# Single changes in a nanobody facing a RelE/ParE-family toxin

The target was a type II toxin-antitoxin system toxin of the RelE/ParE family from Nitratidesulfovibrio; the sequence studied may be one domain of it. The binder was a nanobody, a single antibody domain that contacts its target mainly through three loops, CDR1 to CDR3. Residues in both chains are numbered sequentially along the sequences shown.

Target sequence: MSNLGTHFDPETRERLEALAKTMDKSVPWLVAEAVRRYVMDEGRVVGAIAVGLRQADAGLFTMADVVRESFSRCGVDTAQAWTTEAWSDLQKLGSRLTAENSRGLFQLVAETLEMLRAALGKSQEGRVPGTREVVMADPFCTLIYRVRGGEVQVLRIIPQRD

Starting nanobody sequence: QVQLVESGGGLVQAGGSLRLSCAASGRTFSGFSRGWFRQAPGKEREFVAVVYFFRGKTDYAHSVKGRFTISRDNAKNTVYLQMNSLKPEDTAVYYCAVVLVFVGGERGAYWGQGTQVTVSS

Predicted complex (target, then binder):
Amino acid sequence: MSNLGTHFDPETRERLEALAKTMDKSVPWLVAEAVRRYVMDEGRVVGAIAVGLRQADAGLFTMADVVRESFSRCGVDTAQAWTTEAWSDLQKLGSRLTAENSRGLFQLVAETLEMLRAALGKSQEGRVPGTREVVMADPFCTLIYRVRGGEVQVLRIIPQRD
Amino acid sequence: QVQLVESGGGLVQAGGSLRLSCAASGRTFSGFSRGWFRQAPGKEREFVAVVYFFRGKTDYAHSVKGRFTISRDNAKNTVYLQMNSLKPEDTAVYYCAVVLVFVGGERGAYWGQGTQVTVSS
């Protein structure tokens, strides 16, 4: 195993030392705890993204008629492909809402996807190579997608902690 | 067919107040964030205020913060902009819109026709 970087800039080091003193903990303990939390949280998110990407690579998308009918019930059309995990993510997010709020969620997602399709050259690369991310501030979630043939494929929707 | 209709614009002296209304018809917008943008002659349309749907919060352009208040009445499918302490710089056509909210900015959709607000000095 190669060496892990352990150097901190002076400001960060000072903040760590001050926090360790206030909490009655060692700096090494704080660093280990911070890294442990990061690896646990990001590992789950990165793993979830990778599942969506693998599904898209395998052609595992929710049937287009199912997607279209569900959005059409909310008064909107969409043509983007959804992995089975992405579709499940949307259903779970909507299932915690009233019918009115769930309609609003579907409408918002459709408008977001159209905006992404219209702006295909301007998105940021995501945490996983081959994916892109857009953070929606209302509701607070991250939509994970990729572009293939000029079209948006939805890979996952990940709720964010506020 | 979806329509947003603004009302309440007009001529007012500096320091005065106006209340704009934006009624929606044709379909519900209860599931969207709603907001106001404005465009002065020779300038680009700029964000003014938004009321978020899911978070229930409001946000404002820096230039109007503390003077303008946005609110919504979901039962009437209507959004209001209370404009106080008006300045000549507030002179513009005010548009209501459905607002798409992203990290990095707000973007309007389904624009109304606009209502003129003129603030005389």
């Amino acid at each position: 195993m190669s060496n892990l970087g352990t150097h901190f800039d002076p400001e960060t080091r000072e903040r760590l030392e001050a926090l360790a003193k206030t909490m009655d903990k060692s700096v090494p303990w704080l660093v280990a705890e911070a890294v442990r939390r990061y690896v646990m949280d990001e590992g789950r998110v990165v793993g979830a993204i990778a599942v969506g990407l693998r599904q898209a690579d395998a052609g595992l998308f929710t049937m287009a008629d199912v997607v279209r009918e569900s959005f059409s019930r909310c008064g909107v059309d969409t043509a983007q492909a959804w992995t089975t995990e992405a579709w499940s993510d949307l259903q779970k997010l909507g299932s915690r809402l009233t019918a009115e709020n769930s309609r609003g969620l579907f409408q918002l997602v459709a408008e977001t996807l159209e905006m992404l399709r219209a702006a295909l050259g301007k998105s940021q690369e995501g945490r996983v190579p081959g994916t892109r991310e857009v953070v929606m501030a209302d509701p607070f979630c991250t939509l994970i997608y990729r572009v293939r043939g000029g079209e948006v494929q939805v890979l996952r929707i990940i709720p964010q902690r506020d | 067919q979806v329509q947003l209709v603004e009302s309440g614009g007009g001529l007012v002296q500096a320091g005065g107040s106006l209340r704009l209304s934006c009624a929606a018809s044709g379909r519900t917008f209860s599931g969207f964030s709603r907001g106001w943008f404005r465009q002065a002659p020779g300038k680009e349309r700029e964000f003014v205020a938004v009321v978020y749907f899911f978070r229930g919060k409001t946000d404002y352009a820096h230039s109007v913060k503390g003077r303008f208040t946005i609110s919504r009445d979901n039962a009437k499918n209507t959004v209001y902009l209370q404009m106080n302490s008006l300045k000549p710089e507030d002179t513009a056509v005010y548009y209501c819109a459905v607002v798409l909210v992203f990290v990095g900015g707000e973007r309007g959709a389904y624009w109304g026709q606009g209502t003129q607000v003129t603030v005389s000095s």

The structures and binding effects described here were all computed, and only experiments could confirm them.

In the starting model, the nanobody lay across a target helix, a neighboring strand and the loop after it. The helix offered E100, N101, Q107, L108, E111 and M115, a mixture of charged, polar and greasy side chains. The strand supplied V134, V135 and M136, and the loop supplied A137, D138 and P139. CDR1 reached E100 and Q107 through S30 and F32, while S33 hydrogen-bonded to D138. CDR2 gathered around D138 with Y52, F53, F54 and R55. CDR3 ran beside the strand, where V101 and V103 paired backbone to backbone with A137 and V135, and Y110 hydrogen-bonded to E111.

Each mutant below was built from the best design so far and compared with it.

## 1. F102M in CDR3

The first change replaced F102, whose aromatic ring lay against target residues M115, V134 and M136, with methionine. The mutant was predicted to bind far worse, and the starting design was kept. The model no longer settled on a trustworthy arrangement, so there were no new contacts to read. Methionine is also nonpolar, but it lacks the flat, rigid ring, which may have mattered here.

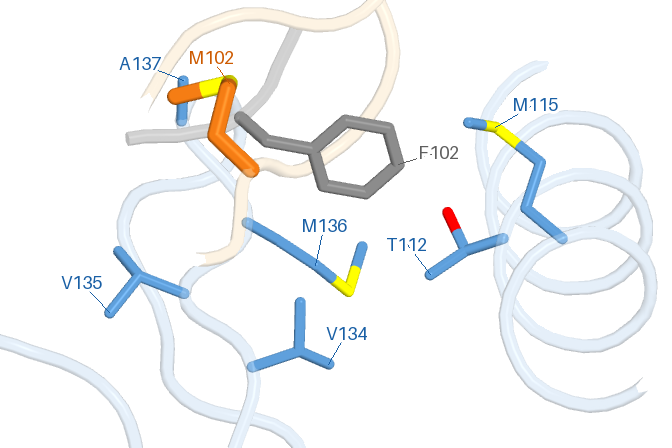
Close-up of F102M, with the old side chain in gray, the new one in orange and target residues including M115, V134 and M136 in blue. Only one of the repeated predictions is pictured each time, with dashes for its possible hydrogen bonds; only those that persist from model to model count as bonds in the text.

## 2. F54T in CDR2

F54 sat among the target's L97, L105, D138 and P139, and its backbone hydrogen-bonded to D138. The change put threonine there. This mutant underperformed the best design so far in silico, and it was not carried forward. No reliable pose came with it. Threonine is smaller and partly polar, so it probably could not fill the greasy space that the phenylalanine had occupied.

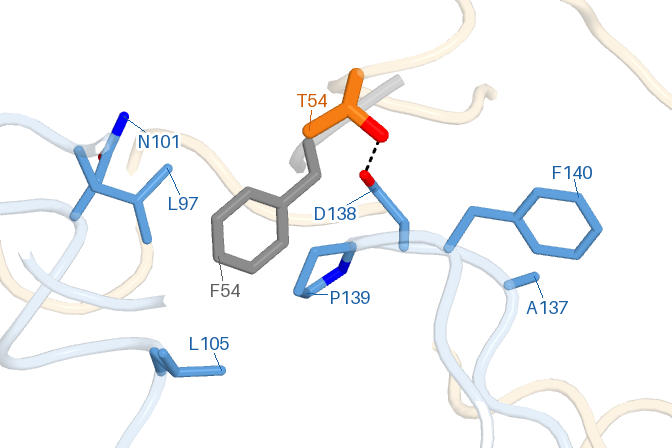
Close-up of F54T, with target residues L97, L105, D138 and P139 among those drawn.

## 3. L100E in CDR3

L100 rested against E111 on the target helix. The change gave this position a glutamate, swapping a nonpolar side chain for a negatively charged one. The predicted effect was strongly negative, and the best design so far stayed as it was. The interface could not be modelled with any certainty. A likely reason is charge, since the new glutamate would have been placed near E111, which is also negative.

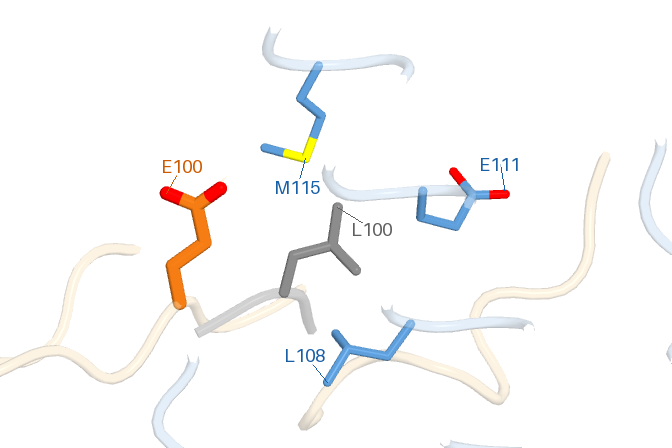
Close-up of L100E, with target residues L108, E111 and M115.

## 4. G31K in CDR1

G31 has no side chain beyond a hydrogen, and it only came near G104 on the target helix. The change introduced lysine, which is long and positively charged. The mutant outperformed its parent in silico and became the best design so far.

K31 now lay along E100, N101 and G104 and formed a salt bridge with E100. Elsewhere, R27 gained a salt bridge with E111, and the backbone pairing with A137 passed from V101 to L100. V101 moved onto M115, while F102 lost its contact with V134. The most direct explanation is the attraction between the new positive charge and E100, though the other shifts may have contributed.

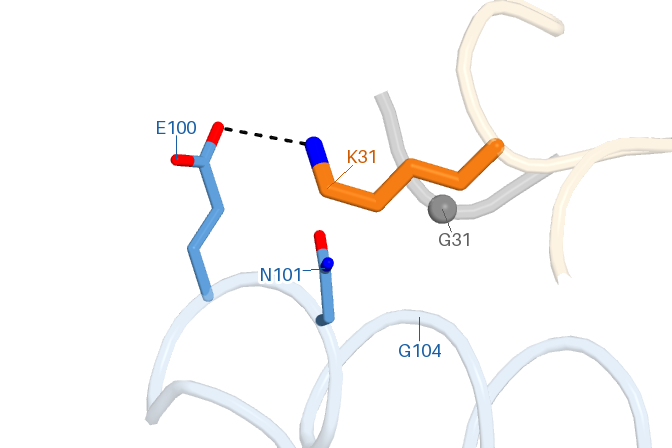
Close-up of G31K, with target residues E100, N101 and G104.

## 5. V101N in CDR3

With K31 in place, V101 nestled against M115 and V134. The change to asparagine kept a side chain of similar size but made it polar. The mutant ranked lower than the best design so far, which was retained. N101 made a backbone-to-backbone hydrogen bond with V135, a bond that F102 had held before. F102 also lost its packing against V135 and A137. A polar side chain was probably a poor match for the nonpolar surroundings of M115 and V134.

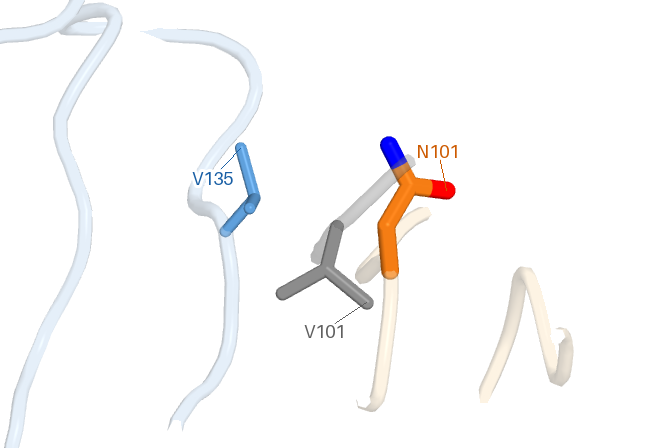
Close-up of V101N, with the old binder laid onto the new pose and target residue V135 drawn.

## 6. Y52M in CDR2

Y52 leaned its ring against A137 and D138 in the target's loop. The change replaced it with methionine, which is flexible and has neither ring nor hydroxyl. It was predicted to weaken binding by a large margin, so Y52 remained. The model found no dependable placement for the mutant. The loss of the aromatic ring beside the loop is a plausible cause.

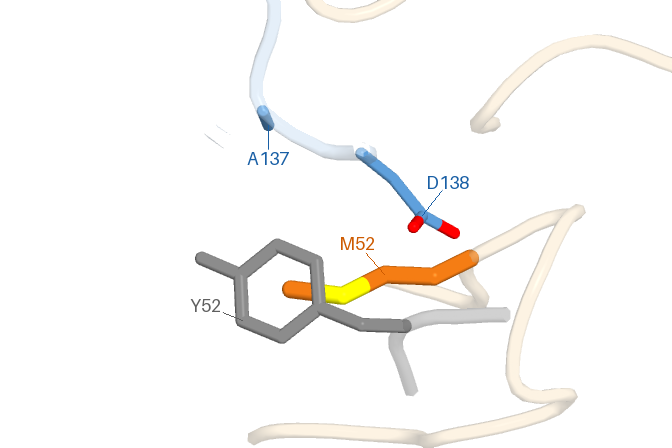
Close-up of Y52M, with target residues A137 and D138.

## 7. S33A in CDR1

S33 hydrogen-bonded to D138. The change to alanine removed the hydroxyl group and little else. The mutant was predicted to bind worse than the best design so far, and it was set aside.

A33 came close to A137 without making a substantial contact, and the whole pose shifted. F32 gained M115, and L100 gained T112 and V134 but gave up E111. K31 no longer lay against E100, and F54 left L97. The missing hydrogen bond to D138 probably accounts for at least part of the loss.

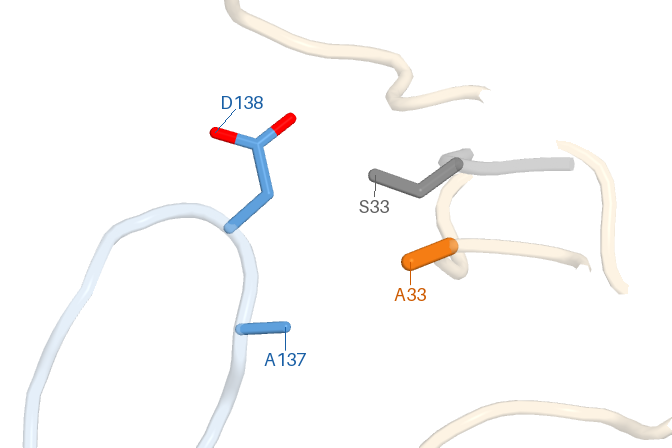
Close-up of S33A, with target residues A137 and D138.

## 8. L100F in CDR3

By this stage L100 touched L108 and E111, and its backbone paired with that of A137. The change to phenylalanine kept the position nonpolar but made it bulkier and aromatic. In silico, the mutant fell far behind the best design so far, which was left unchanged. F100 packed against M115 instead, and the previous contacts of L100 were gone. R55 lost its hydrogen bond to the backbone of A137, and F102 lost V135 and F140. The larger ring may have been too big for the space that leucine filled.

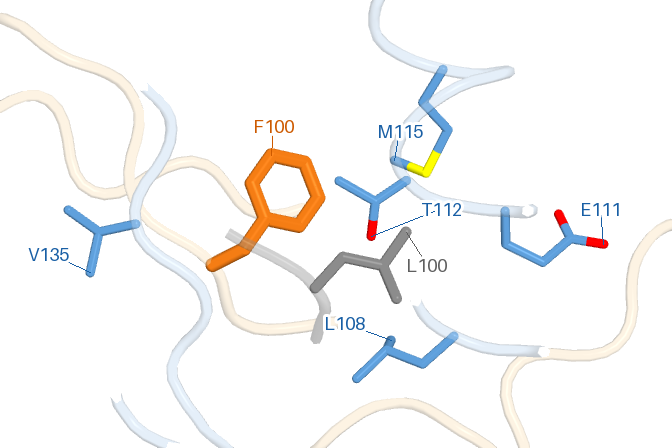
Close-up of L100F, with target residues L108, E111, T112, M115 and V135.

## 9. V99W in CDR3

V99 stood at the edge of the interface, near A137 but with little real contact. The change placed tryptophan, the largest natural side chain, at this position. The mutant ranked much lower than the best design so far, and V99 was kept. The computed complex was too uncertain to interpret. The old contacts were too few to explain so large an effect, but the sheer bulk of tryptophan may have disturbed the loop.

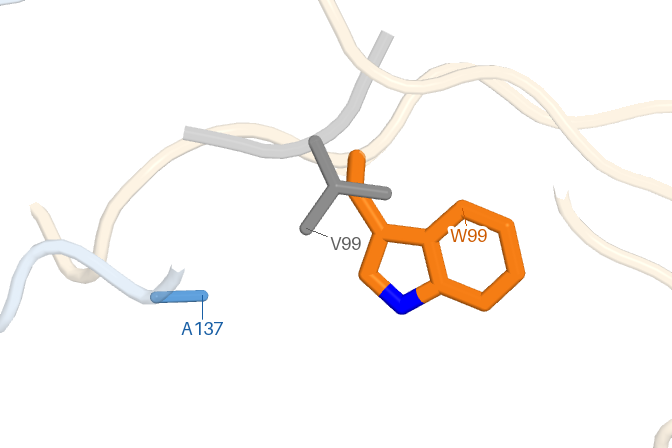
Close-up of V99W, with target residue A137.

## 10. F53L in CDR2

F53 packed against N101 on the target helix, and its backbone hydrogen-bonded to D138. The change to leucine preserved the nonpolar character but removed the ring. Predicted binding became far weaker, and the change was not adopted. Again, no pose emerged that could be relied on. Because leucine is nonpolar too, greasiness alone was evidently not enough in the model; the aromatic ring itself may be what suits this spot.

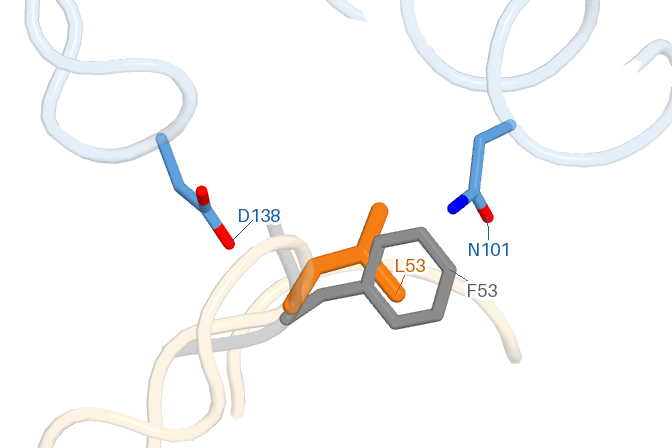
Close-up of F53L, with target residues N101 and D138.

## 11. L100S in CDR3

This change returned to L100, which still touched L108 and E111 and paired through its backbone with A137. Serine is much smaller than leucine, and it is polar. The predicted effect was negative and large, so leucine stayed in the best design so far. The mutant's binding arrangement was left unresolved. Serine offers little nonpolar surface to a neighbor such as L108, which may be why it did so poorly.

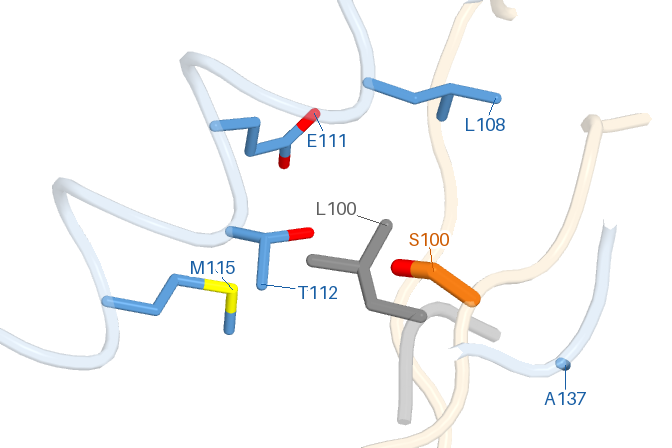
Close-up of L100S, with target residues L108, E111, T112, M115 and A137.

## 12. Y110F in CDR3

Y110 both packed against E111 and hydrogen-bonded to it. The change to phenylalanine kept the ring and removed only the hydroxyl. The mutant underperformed in silico, and the best design so far was unaltered. F110 turned to M115, R27 lost its salt bridge with E111, L100 lost its packing there, and F102 lost V135. Without the hydroxyl, the ring could no longer hydrogen-bond to E111, which is the likeliest source of the loss.

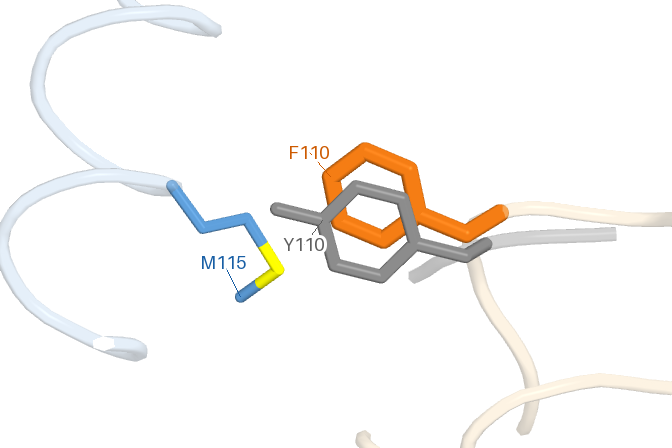
Close-up of Y110F, with the old binder laid onto the new pose and target residue M115 drawn.

## 13. F102V in CDR3

F102 packed against V135, A137 and F140, and its backbone paired with that of V135. The change to valine left a compact, branched nonpolar side chain. This mutant was predicted to bind better and became the best design so far, now carrying both K31 and V102. V102 kept the backbone pairing and the contacts with V135 and A137, but not the one with F140. The contacts alone do not explain a gain, since one was lost; perhaps the smaller side chain relieved crowding beside the strand.

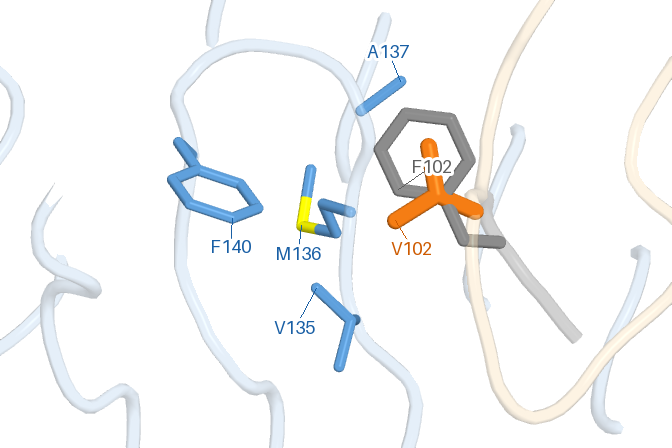
Close-up of F102V, with target residues V135, M136, A137 and F140.

## 14. F32Y in CDR1

F32 lay across Q107, L108 and E111 on the target helix. The change to tyrosine added a hydroxyl to the ring. The mutant was predicted to bind about as well as the best design so far, and F32 was retained. Y32 still packed against L108 and gained a hydrogen bond to E111, but its packing on Q107 was gone. The gain and the loss may roughly have cancelled out.

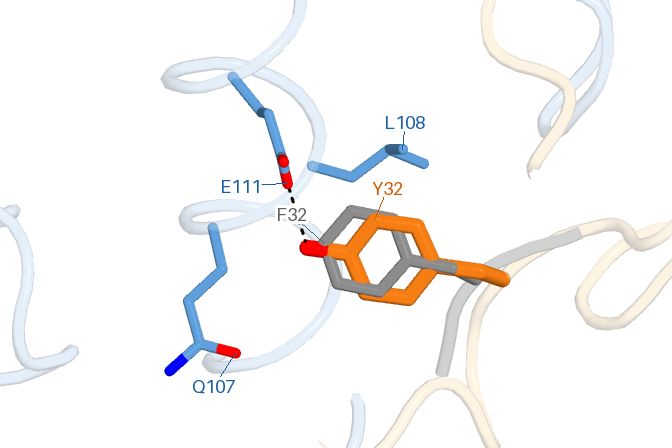
Close-up of F32Y, with target residues Q107, L108 and E111.

## 15. V101A in CDR3

V101 packed against M115 and V134. The change to alanine kept the position nonpolar but shortened the side chain. It was predicted to weaken binding, so valine remained in the best design so far. A101 stayed near M115, V134 and their neighbors but made only marginal contact with them, while L100 gained packing on L108. The smaller side chain probably left the space between M115 and V134 underfilled.

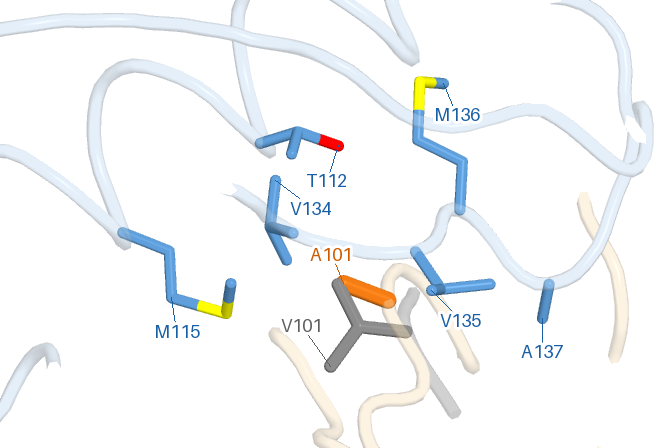
Close-up of V101A, with target residues including M115, V134 and V135.

## 16. F54R in CDR2

F54 was surrounded by L97, L105, L108, D138 and P139, and its backbone hydrogen-bonded to D138. The change to arginine brought in a long, positively charged side chain. The mutant ranked far below the best design so far, which was kept. The nanobody adopted a different pose, in which R54 packed against F140 and formed a salt bridge with D162. That new bridge apparently did not make up for taking a nonpolar ring away from the leucines.

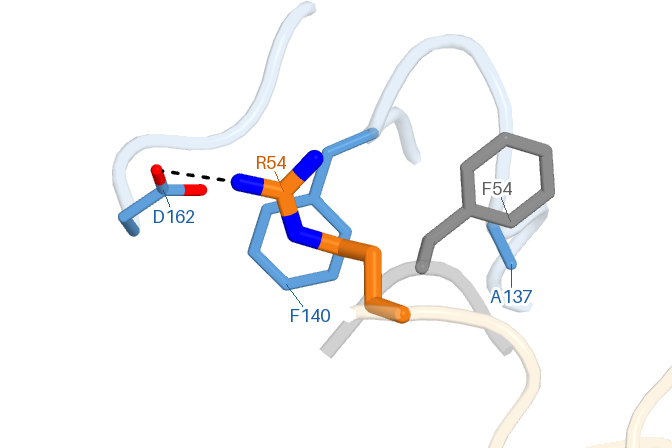
Close-up of F54R, with the old binder laid onto the new pose and target residues A137, F140 and D162 drawn.

## 17. E106L in CDR3

E106 packed against M115. The change to leucine removed its negative charge and made the position nonpolar. The mutant was predicted to bind far worse, and E106 was kept. No convincing pose was obtained. The contacts do not explain this result, since leucine would ordinarily be a reasonable neighbor for methionine.

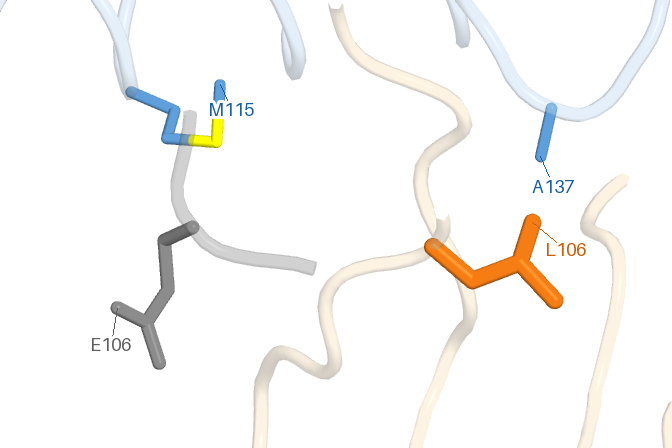
Close-up of E106L, with the variant laid onto the earlier design's pose and target residues M115 and A137 drawn.

## The final design

The overall best was the mutant that carried G31K and F102V. It was predicted to bind far better than the starting design, and its modelled interface was moderately confident.

Final nanobody sequence: QVQLVESGGGLVQAGGSLRLSCAASGRTFSKFSRGWFRQAPGKEREFVAVVYFFRGKTDYAHSVKGRFTISRDNAKNTVYLQMNSLKPEDTAVYYCAVVLVVVGGERGAYWGQGTQVTVSS

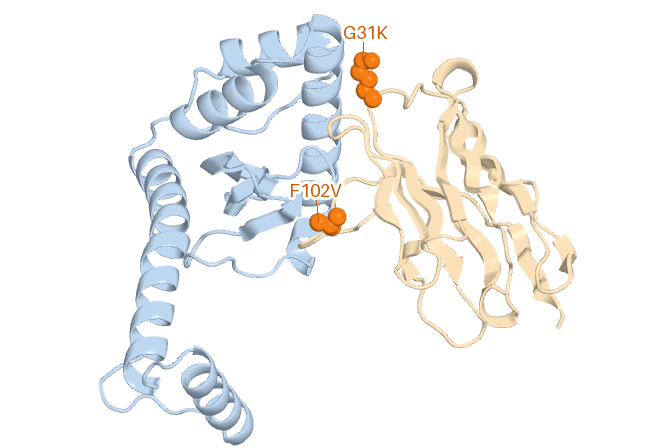
The whole final complex, with the target in pale blue, the binder in pale orange, and the side chains that differ from the start, K31 and V102, as orange spheres.

## What this target wants from a binder

The predictions favored a binder that matched three neighboring surfaces. On the acidic side of the helix, they favored a positive charge in CDR1: K31 met E100, and R27 met E111 in the final model. Y110 was best left as tyrosine, whose hydroxyl served E111, while position 32 accepted either phenylalanine or tyrosine.

Around D138, the predictions favored S33 for its hydrogen bond and aromatic residues at 52, 53 and 54. Replacements without a ring at these three CDR2 positions all did worse, including the nonpolar leucine at 53 and the charged arginine at 54.

Along M115 and the strand, they favored nonpolar side chains of particular sizes. Leucine suited position 100 better than glutamate, serine or phenylalanine. Valine suited 101 better than asparagine or alanine. At 102, valine outranked phenylalanine, but methionine had been tried only before K31 was present, so that comparison is less direct. Tryptophan at 99 and leucine at 106 are best avoided, although the contacts give little explanation for either.